# Designing an antibody Fv against a Corynebacterium lamin tail domain-containing protein

The target is a lamin tail domain-containing protein from Corynebacterium, or possibly one domain of it: MALAVNVMAAPAIGAPASPIKINEVVTNGDEVSDWVELVNTSGVDVDISGWTAIDDGKKSVAITFPTDTSVPAGGFYRFYTENATPDGSKGFGLGGADSMTIRNTAGEEIDSFKWSKHPRILDDVNTSWSRIPDGAEDQWRECPIVCVRGLGLHVVRESVGVCHG

The starting binder is an antibody Fv: VH: QVQLQQSGGGLVQPGGSMKIFCAASGFTFSKYVLDWVRQSPEKGLEWVAEIENKRLKYETYYAESVKGRFTITRDDSKSRMSLQMNSLRAEDTGIYYCSGVHNLQSYWGQGTTVTVSS VL: DIQLTQTPLSLPVSLGDQASISCRSSQSDSQIDYKYRLHWYLQKPGQSPKLLIYKVSNRASGVPDRFSGSGSGTDFTLKISSVEAEDLGVYFCSQEDVETTFGGGTKLEIK

Predicted starting complex, target first:
Amino acid sequence: MALAVNVMAAPAIGAPASPIKINEVVTNGDEVSDWVELVNTSGVDVDISGWTAIDDGKKSVAITFPTDTSVPAGGFYRFYTENATPDGSKGFGLGGADSMTIRNTAGEEIDSFKWSKHPRILDDVNTSWSRIPDGAEDQWRECPIVCVRGLGLHVVRESVGVCHG
Amino acid sequence: QVQLQQSGGGLVQPGGSMKIFCAASGFTFSKYVLDWVRQSPEKGLEWVAEIENKRLKYETYYAESVKGRFTITRDDSKSRMSLQMNSLRAEDTGIYYCSGVHNLQSYWGQGTTVTVSS
Amino acid sequence: DIQLTQTPLSLPVSLGDQASISCRSSQSDSQIDYKYRLHWYLQKPGQSPKLLIYKVSNRASGVPDRFSGSGSGTDFTLKISSVEAEDLGVYFCSQEDVETTFGGGTKLEIK
Repeated sequence: MALAVNVMAAPAIGAPASPIKINEVVTNGDEVSDWVELVNTSGVDVDISGWTAIDDGKKSVAITFPTDTSVPAGGFYRFYTENATPDGSKGFGLGGADSMTIRNTAGEEIDSFKWSKHPRILDDVNTSWSRIPDGAEDQWRECPIVCVRGLGLHVVRESVGVCHG
Repeated sequence: QVQLQQSGGGLVQPGGSMKIFCAASGFTFSKYVLDWVRQSPEKGLEWVAEIENKRLKYETYYAESVKGRFTITRDDSKSRMSLQMNSLRAEDTGIYYCSGVHNLQSYWGQGTTVTVSS
Repeated sequence: DIQLTQTPLSLPVSLGDQASISCRSSQSDSQIDYKYRLHWYLQKPGQSPKLLIYKVSNRASGVPDRFSGSGSGTDFTLKISSVEAEDLGVYFCSQEDVETTFGGGTKLEIK
């Protein structure tokens, strides 16, 4: 019993909301590099092997996520963009007016975020652009970076949601 | 004690050029985000330009009204910031303040008068 | 560009009065929340401006607790619980974006 409404659900199919979203962007760097956090808003692990991350720099070369790269259900994936990148590339710095675009292996845009200034407030450079709450559509704000360096290059923050929210 | 001491300024004809300076004492200059803000009776306080600190790679930003005409620079080894102002217009007239921000404290210079008049 | 509208333009007071100054922002960017980029400055007669309140409600170092800031969305308020002579001057709100914008100022003066 396929309702004629399955054709009506096709418009929803044409709204390819990925469960993977850019959740936090650090353009002021920690002691290693600028970095980005992805969040998986779904209840299943998502394989992001071969997906790309790039800014809008004219000479920037995309970072390609290595094989066996996944984002756990409801979890996070963090990566450096200019040092210790996931694919070992040189990467790119995140300037004060810049962007982040994630594309899948088919070249489809999964998510993007564009900003016009570093997220500092006065001289407080230990801040990020963050989606608040995690994974929220089109709600970004400055957020204190309270994550301490973890083990390995993909663990740049131990806690999330310390922003007032 | 932290002080920002300004110098330069004065009278200049429309279309002319001028450079004004801000020198710091009593703190590590390279940690400061630095701004120029001007004040006139007609427009009140008006932000002009900003230069980021060393951690933010000294990136610069300009108000649209001065973009392409003004250049902010800094020399952290001399604890000095400057503003080169070219193609000056009457509406650039005002008191120019330098301002620095460090540890969420804002420090302002004494002000330098720039008058653009024929 | 962000426009900041302050009211009133002039606020005559007696010493010991409460004072309240409003700042309304034209900011409407639905993707980025700019409320924490709102600050207040005081310019006393013959002096440069000085930071008074940052991030809406935080007092700068050395600012007495008679000063308080509040607000959300586009509407922000600076309050002085009991005005002292040293509080007289012009108050400016500012909001940081790519460009920093200042309000037109509110002059706090004796009746």

Binder residues are marked HC for the heavy chain or LC for the light chain, and unmarked residues belong to the target. Numbering runs sequentially along each chain. All structures and binding effects here are computed, and none has been measured.

The site centers on a loop from S116 to N126 and on strand residues including W129, W140, R141 and E142. At the start, CDR-H2 forms salt bridges with K117 and R120, CDR-H3 lies against L122 and D123, and CDR-L1 pairs with the backbone of W140. Each mutant is made from and compared with the reference, the best design so far.

## 1. HC V33→I + HC V101→K + LC I32→F

HC V33 rests against R120 and D123, HC V101 against L122 and D123, and LC I32 against W129. The mutant is a better predicted binder and becomes the reference.

LC F32 reaches F113 and W140 as well as W129, plausibly because its ring fills this aromatic patch more fully. HC I33 keeps its partners. HC K101 touches L122 but sits near the like charge of R120, which gains a salt bridge to LC E96. No substitution can be credited alone.

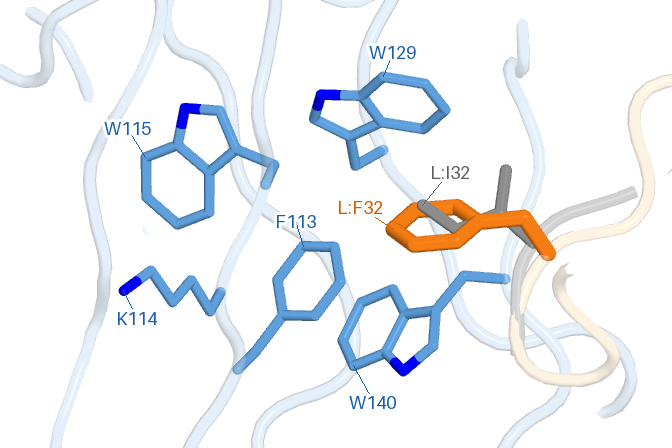
LC I32→F beside F113, W115, W129 and W140, with the old side chain gray, the new one orange and target residues blue. In every panel, a dashed line is a polar contact in that particular model; only those that persist from model to model count as bonds in the text.

## 2. HC H102→K + HC N103→Y + LC D33→E

HC H102 grazes D123, to which the HC N103 backbone hydrogen-bonds. LC D33 pairs backbones with W140 and leans on R141. Together the substitutions give a far poorer predicted binder.

No reliable pose emerges, so contacts cannot explain the loss. The larger side chains may disturb loops that bind through their backbones.

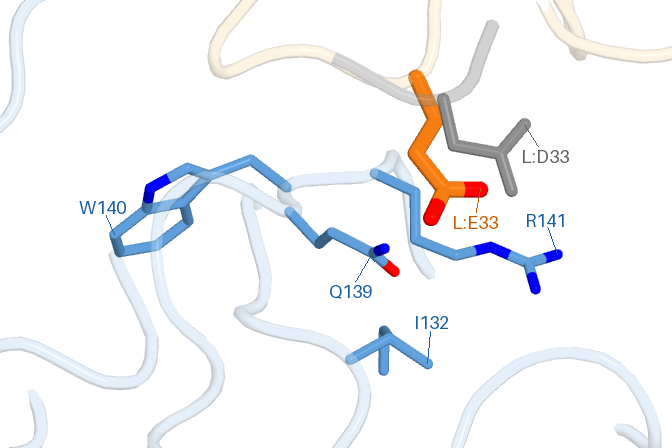
LC D33→E near Q139, W140 and R141.

## 3. LC F32→L + LC Y36→F + LC V98→I

LC F32 occupies the aromatic patch, LC Y36 lies against R141, and LC V98 contacts S116. Predicted binding is far poorer, and the reference stands.

The placement of the Fv is uncertain, leaving the cause open. Substitutions that each look conservative can still be costly together.

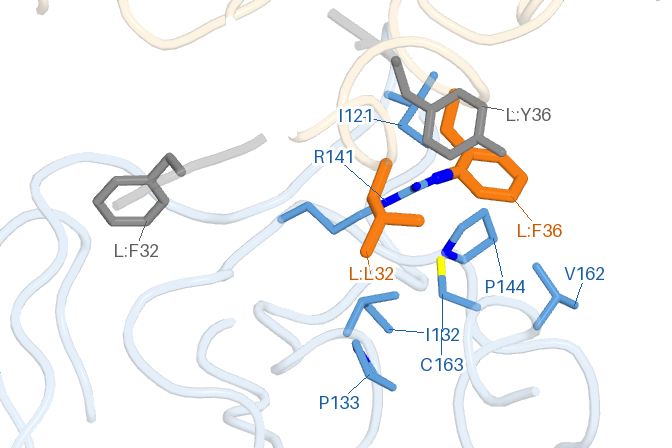
LC Y36→F and LC F32→L, shown with I121, I132, P133 and R141.

## 4. HC E52→L + HC L104→I + LC Y34→F

HC E52 forms a salt bridge with R120. HC L104 contacts L122 and bonds to D123 through its backbone, while LC Y34 only brushes W129. The result is a far poorer predicted binder.

There is no dependable structure to inspect. Leucine cannot pair with the charge of R120, a plausible cause that this mutant does not isolate.

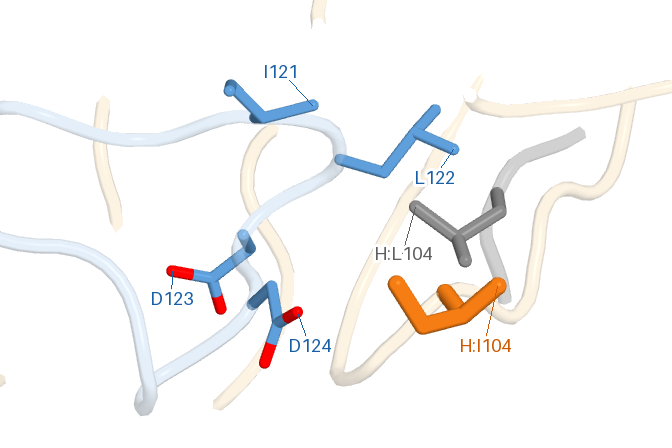
HC L104→I beside the target loop from I121 to D124.

## 5. LC F32→M

The ring of LC F32 sits among F113, W129 and W140. With methionine there, the Fv is a poorer predicted binder, so phenylalanine stays.

LC M32 touches the same residues. The difference probably lies in packing quality, with a flat, rigid ring suiting aromatic neighbors better than a flexible chain.

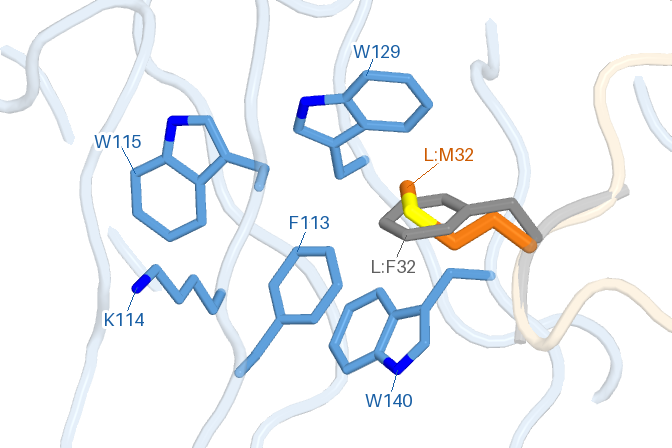
LC F32→M with F113, W115, W129 and W140.

## 6. LC Y36→F

LC Y36, in CDR-L1, rests on R141. The mutant is a comparable predicted binder, and the substitution is not kept.

LC F36 preserves that contact, suggesting that the hydroxyl contributes little. This substitution alone therefore does not account for mutant 3.

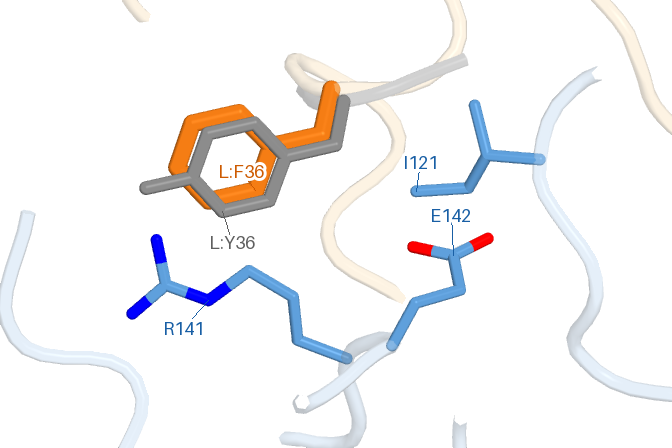
LC Y36→F near I121, R141 and E142.

## 7. HC H102→R + LC Y34→R + LC R37→Q

HC H102 and LC Y34 make only glancing contact with D123 and W129, respectively. LC R37 forms a salt bridge with E142 and bonds to the backbone of P119 and R120. A better predicted binder results, and all three substitutions carry forward.

HC R102 now forms a salt bridge with D123, and LC R34 with E142. LC Q37 hydrogen-bonds to E142 and the R120 backbone. Elsewhere, HC R55 gains a bond to N126, while some contacts lapse, including the salt bridge from LC K55 to D124. Turning marginal contacts into charge pairs may explain the net gain, though the individual shares are unknown.

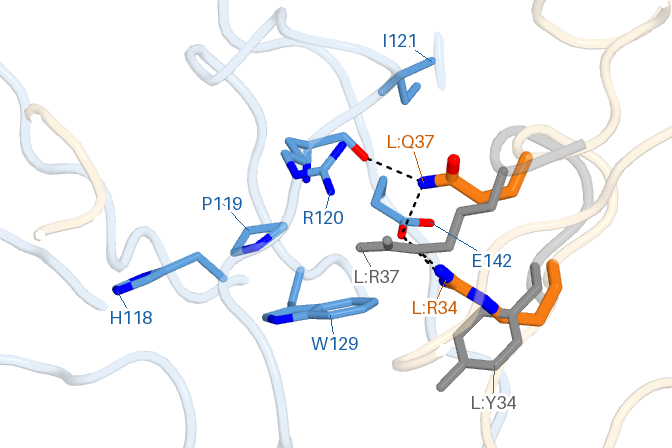
LC R37→Q and LC Y34→R with P119, R120, W129 and E142.

## 8. HC L56→Y + HC E59→T + HC L104→S

HC L56 lies against H118 and V125, and HC E59 skims G96 and H118. HC L104 engages L122 and D123. This mutant is a far poorer predicted binder.

HC Y56 contacts N28, H118 and R120, and HC T59 bonds to H118. However, HC S104 has no stable contact, HC K101 loses L122, and HC I33 loses D123. The loosened hold on L122 and D123 may outweigh the new CDR-H2 contacts.

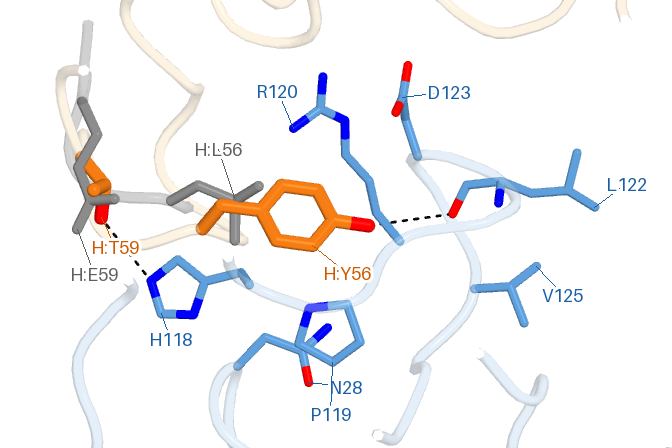
HC L56→Y and HC E59→T near N28, H118, R120 and V125.

## 9. LC E96→G

LC E96, in CDR-L3, forms a salt bridge with R120. Removing its side chain yields a far poorer predicted binder.

The complex cannot be modeled with confidence. Glycine takes away a countercharge to R120 and may also loosen the loop, and either could explain the loss.

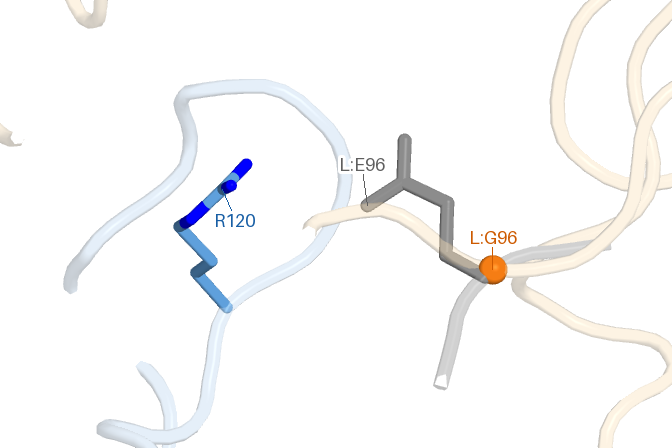
LC E96→G beside R120.

## 10. HC N103→S + LC D33→S + LC Y54→F

HC N103 and LC D33 make backbone hydrogen bonds to D123 and W140, respectively, and framework residue LC Y54 contacts L122. The combination is a far poorer predicted binder than the reference.

Without a trustworthy pose, the cause is unresolved. Serine can make the same backbone bonds, so the original side chains may matter for loop shape or packing.

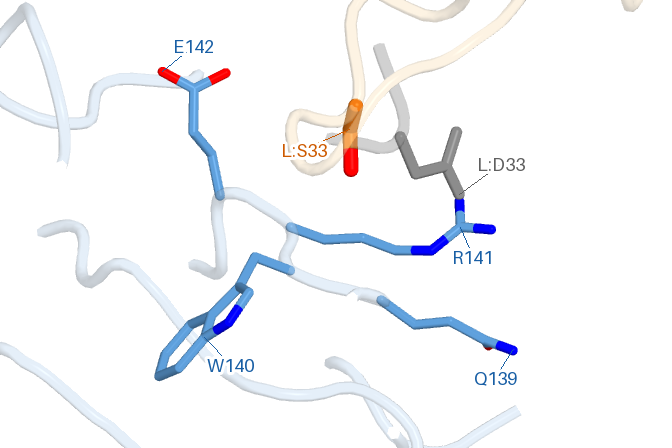
LC D33→S with Q139, W140, R141 and E142.

## 11. LC D33→G

LC D33 leans on R141 while pairing with the W140 backbone. Glycine makes the Fv a poorer predicted binder.

LC G33 pairs with D138 instead. LC Q31 also loses its backbone bond to W140, and LC F32 leaves F113, although some contacts form elsewhere. Aspartate probably helps hold CDR-L1 in register with the target strand.

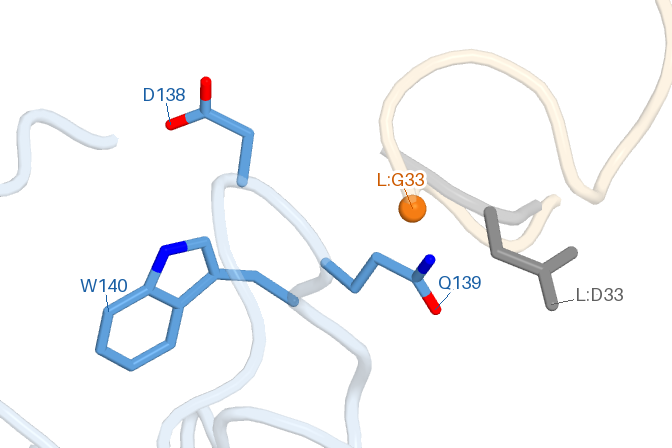
LC D33→G near D138, Q139 and W140, with the old binder laid onto the new pose.

## 12. LC Y36→D

In the current reference, LC Y36 both rests on R141 and hydrogen-bonds to it. The mutant is a better predicted binder and takes over as the reference.

LC D36 forms a salt bridge with R141. Since phenylalanine made little difference earlier, this position appears to gain more from a complementary charge than from a ring or hydroxyl.

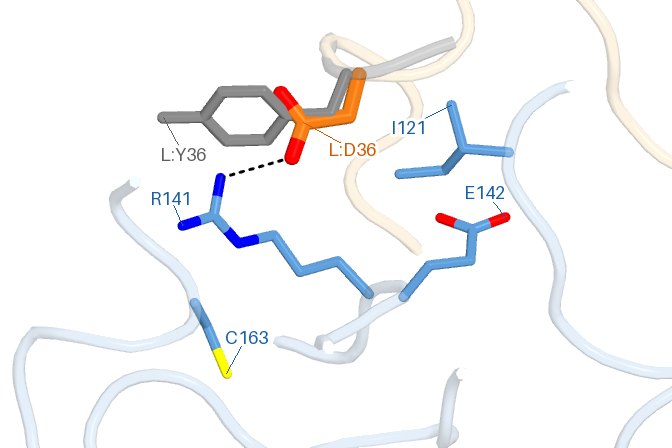
LC Y36→D beside I121, R141 and E142.

## 13. LC D97→V

LC D97, in CDR-L3, has only slight contact with K117. Valine here gives a far poorer predicted binder.

LC V97 is just as peripheral, but LC Q31 no longer packs against W140, and LC F32 loses a contact with W115. Direct contacts do not explain so large a drop. The aspartate may support the neighboring loops or complement the basic surface nearby.

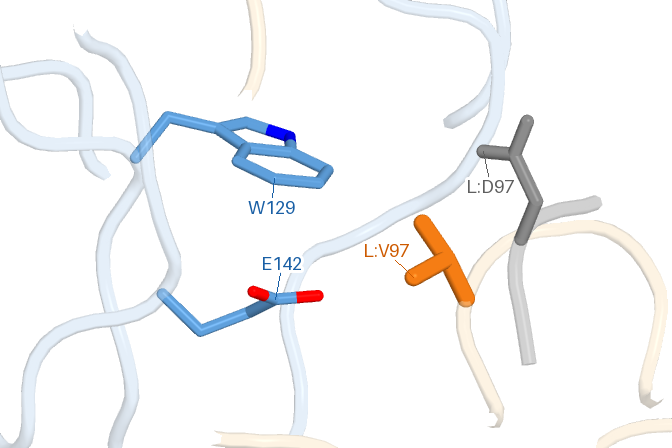
LC D97→V, shown with W129 and E142.

## 14. HC N53→Q + HC E59→I + LC S30→K

HC N53 grazes V125, and LC S30 grazes D138. HC E59 now hydrogen-bonds to H118 and the G96 backbone. Predicted binding is about the same, and the reference is retained.

All three new residues touch the target only lightly, and LC F32 loses W115. The bonds from HC E59 seem dispensable, unless the other substitutions compensate.

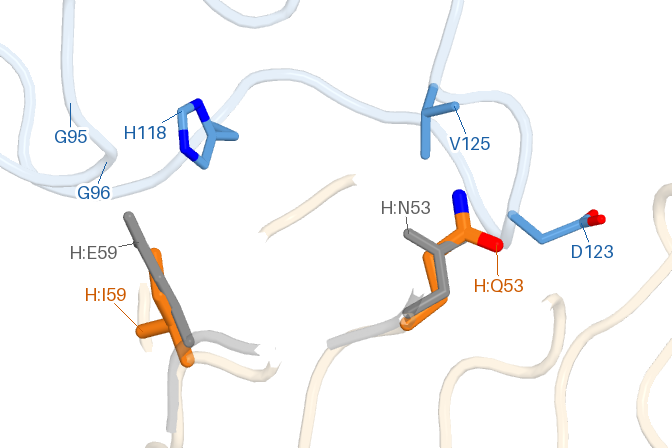
HC E59→I and HC N53→Q near G96, H118 and V125.

## 15. HC I33→K + HC R55→T + LC D33→S

HC I33 contacts R120 and D123. HC R55 lies on V125 and bonds to N126 and the N28 backbone, while LC D33 engages W140 and R141. The mutant is a far poorer predicted binder.

No credible pose is available. Lysine might repel R120, threonine might fall short of the arginine's partners, or serine might unsettle CDR-L1.

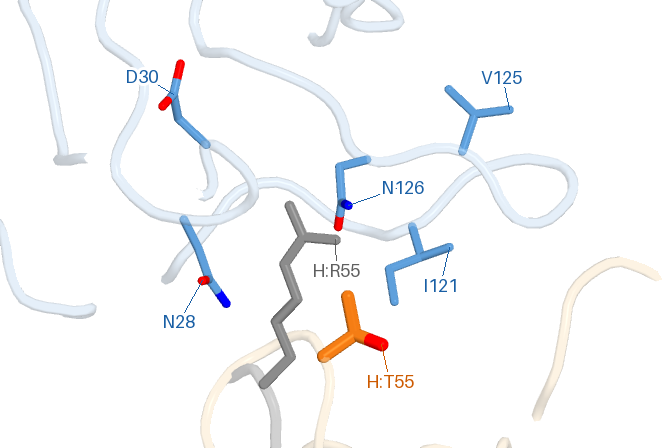
HC R55→T with N28, D30, V125 and N126.

## The final design and what the target wants

Mutant 12 is the best design overall and a far better predicted binder than the start, with a confidently modeled interface. It carries HC V33→I + HC V101→K + HC H102→R + LC I32→F + LC Y34→R + LC Y36→D + LC R37→Q.

Its sequence is: VH: QVQLQQSGGGLVQPGGSMKIFCAASGFTFSKYILDWVRQSPEKGLEWVAEIENKRLKYETYYAESVKGRFTITRDDSKSRMSLQMNSLRAEDTGIYYCSGKRNLQSYWGQGTTVTVSS VL: DIQLTQTPLSLPVSLGDQASISCRSSQSDSQFDRKDQLHWYLQKPGQSPKLLIYKVSNRASGVPDRFSGSGSGTDFTLKISSVEAEDLGVYFCSQEDVETTFGGGTKLEIK

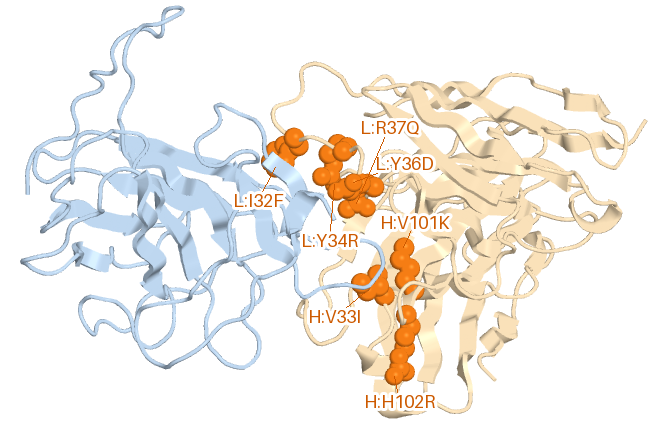
The final complex, with the target pale blue, the binder pale orange and side chains that differ from the start as orange spheres.

The predictions favor acidic side chains facing the target's basic residues: HC E50, HC E52 and LC E96 around K117 and R120, and LC D36 at R141. They also favor an aromatic ring at LC 32 for the patch of F113, W115, W129 and W140, and aspartate at LC 33 and LC 97. Single substitutions support each of these LC choices.

Evidence from combined substitutions and modeled contacts is less direct. It favors LC R34 and LC Q37 as charged and polar partners for E142, HC L104 and LC Y54 packed around L122, and CDR-H3 backbone bonds to D123. The salt bridge from HC R102 does not persist in the final model, so its value is uncertain.

The predictions argue against glycine at LC 33 or LC 96, methionine at LC 32 and valine at LC 97. They also suggest caution at HC N103 and HC L104, since every mutant that alters either is a far poorer predicted binder, though always with other substitutions present.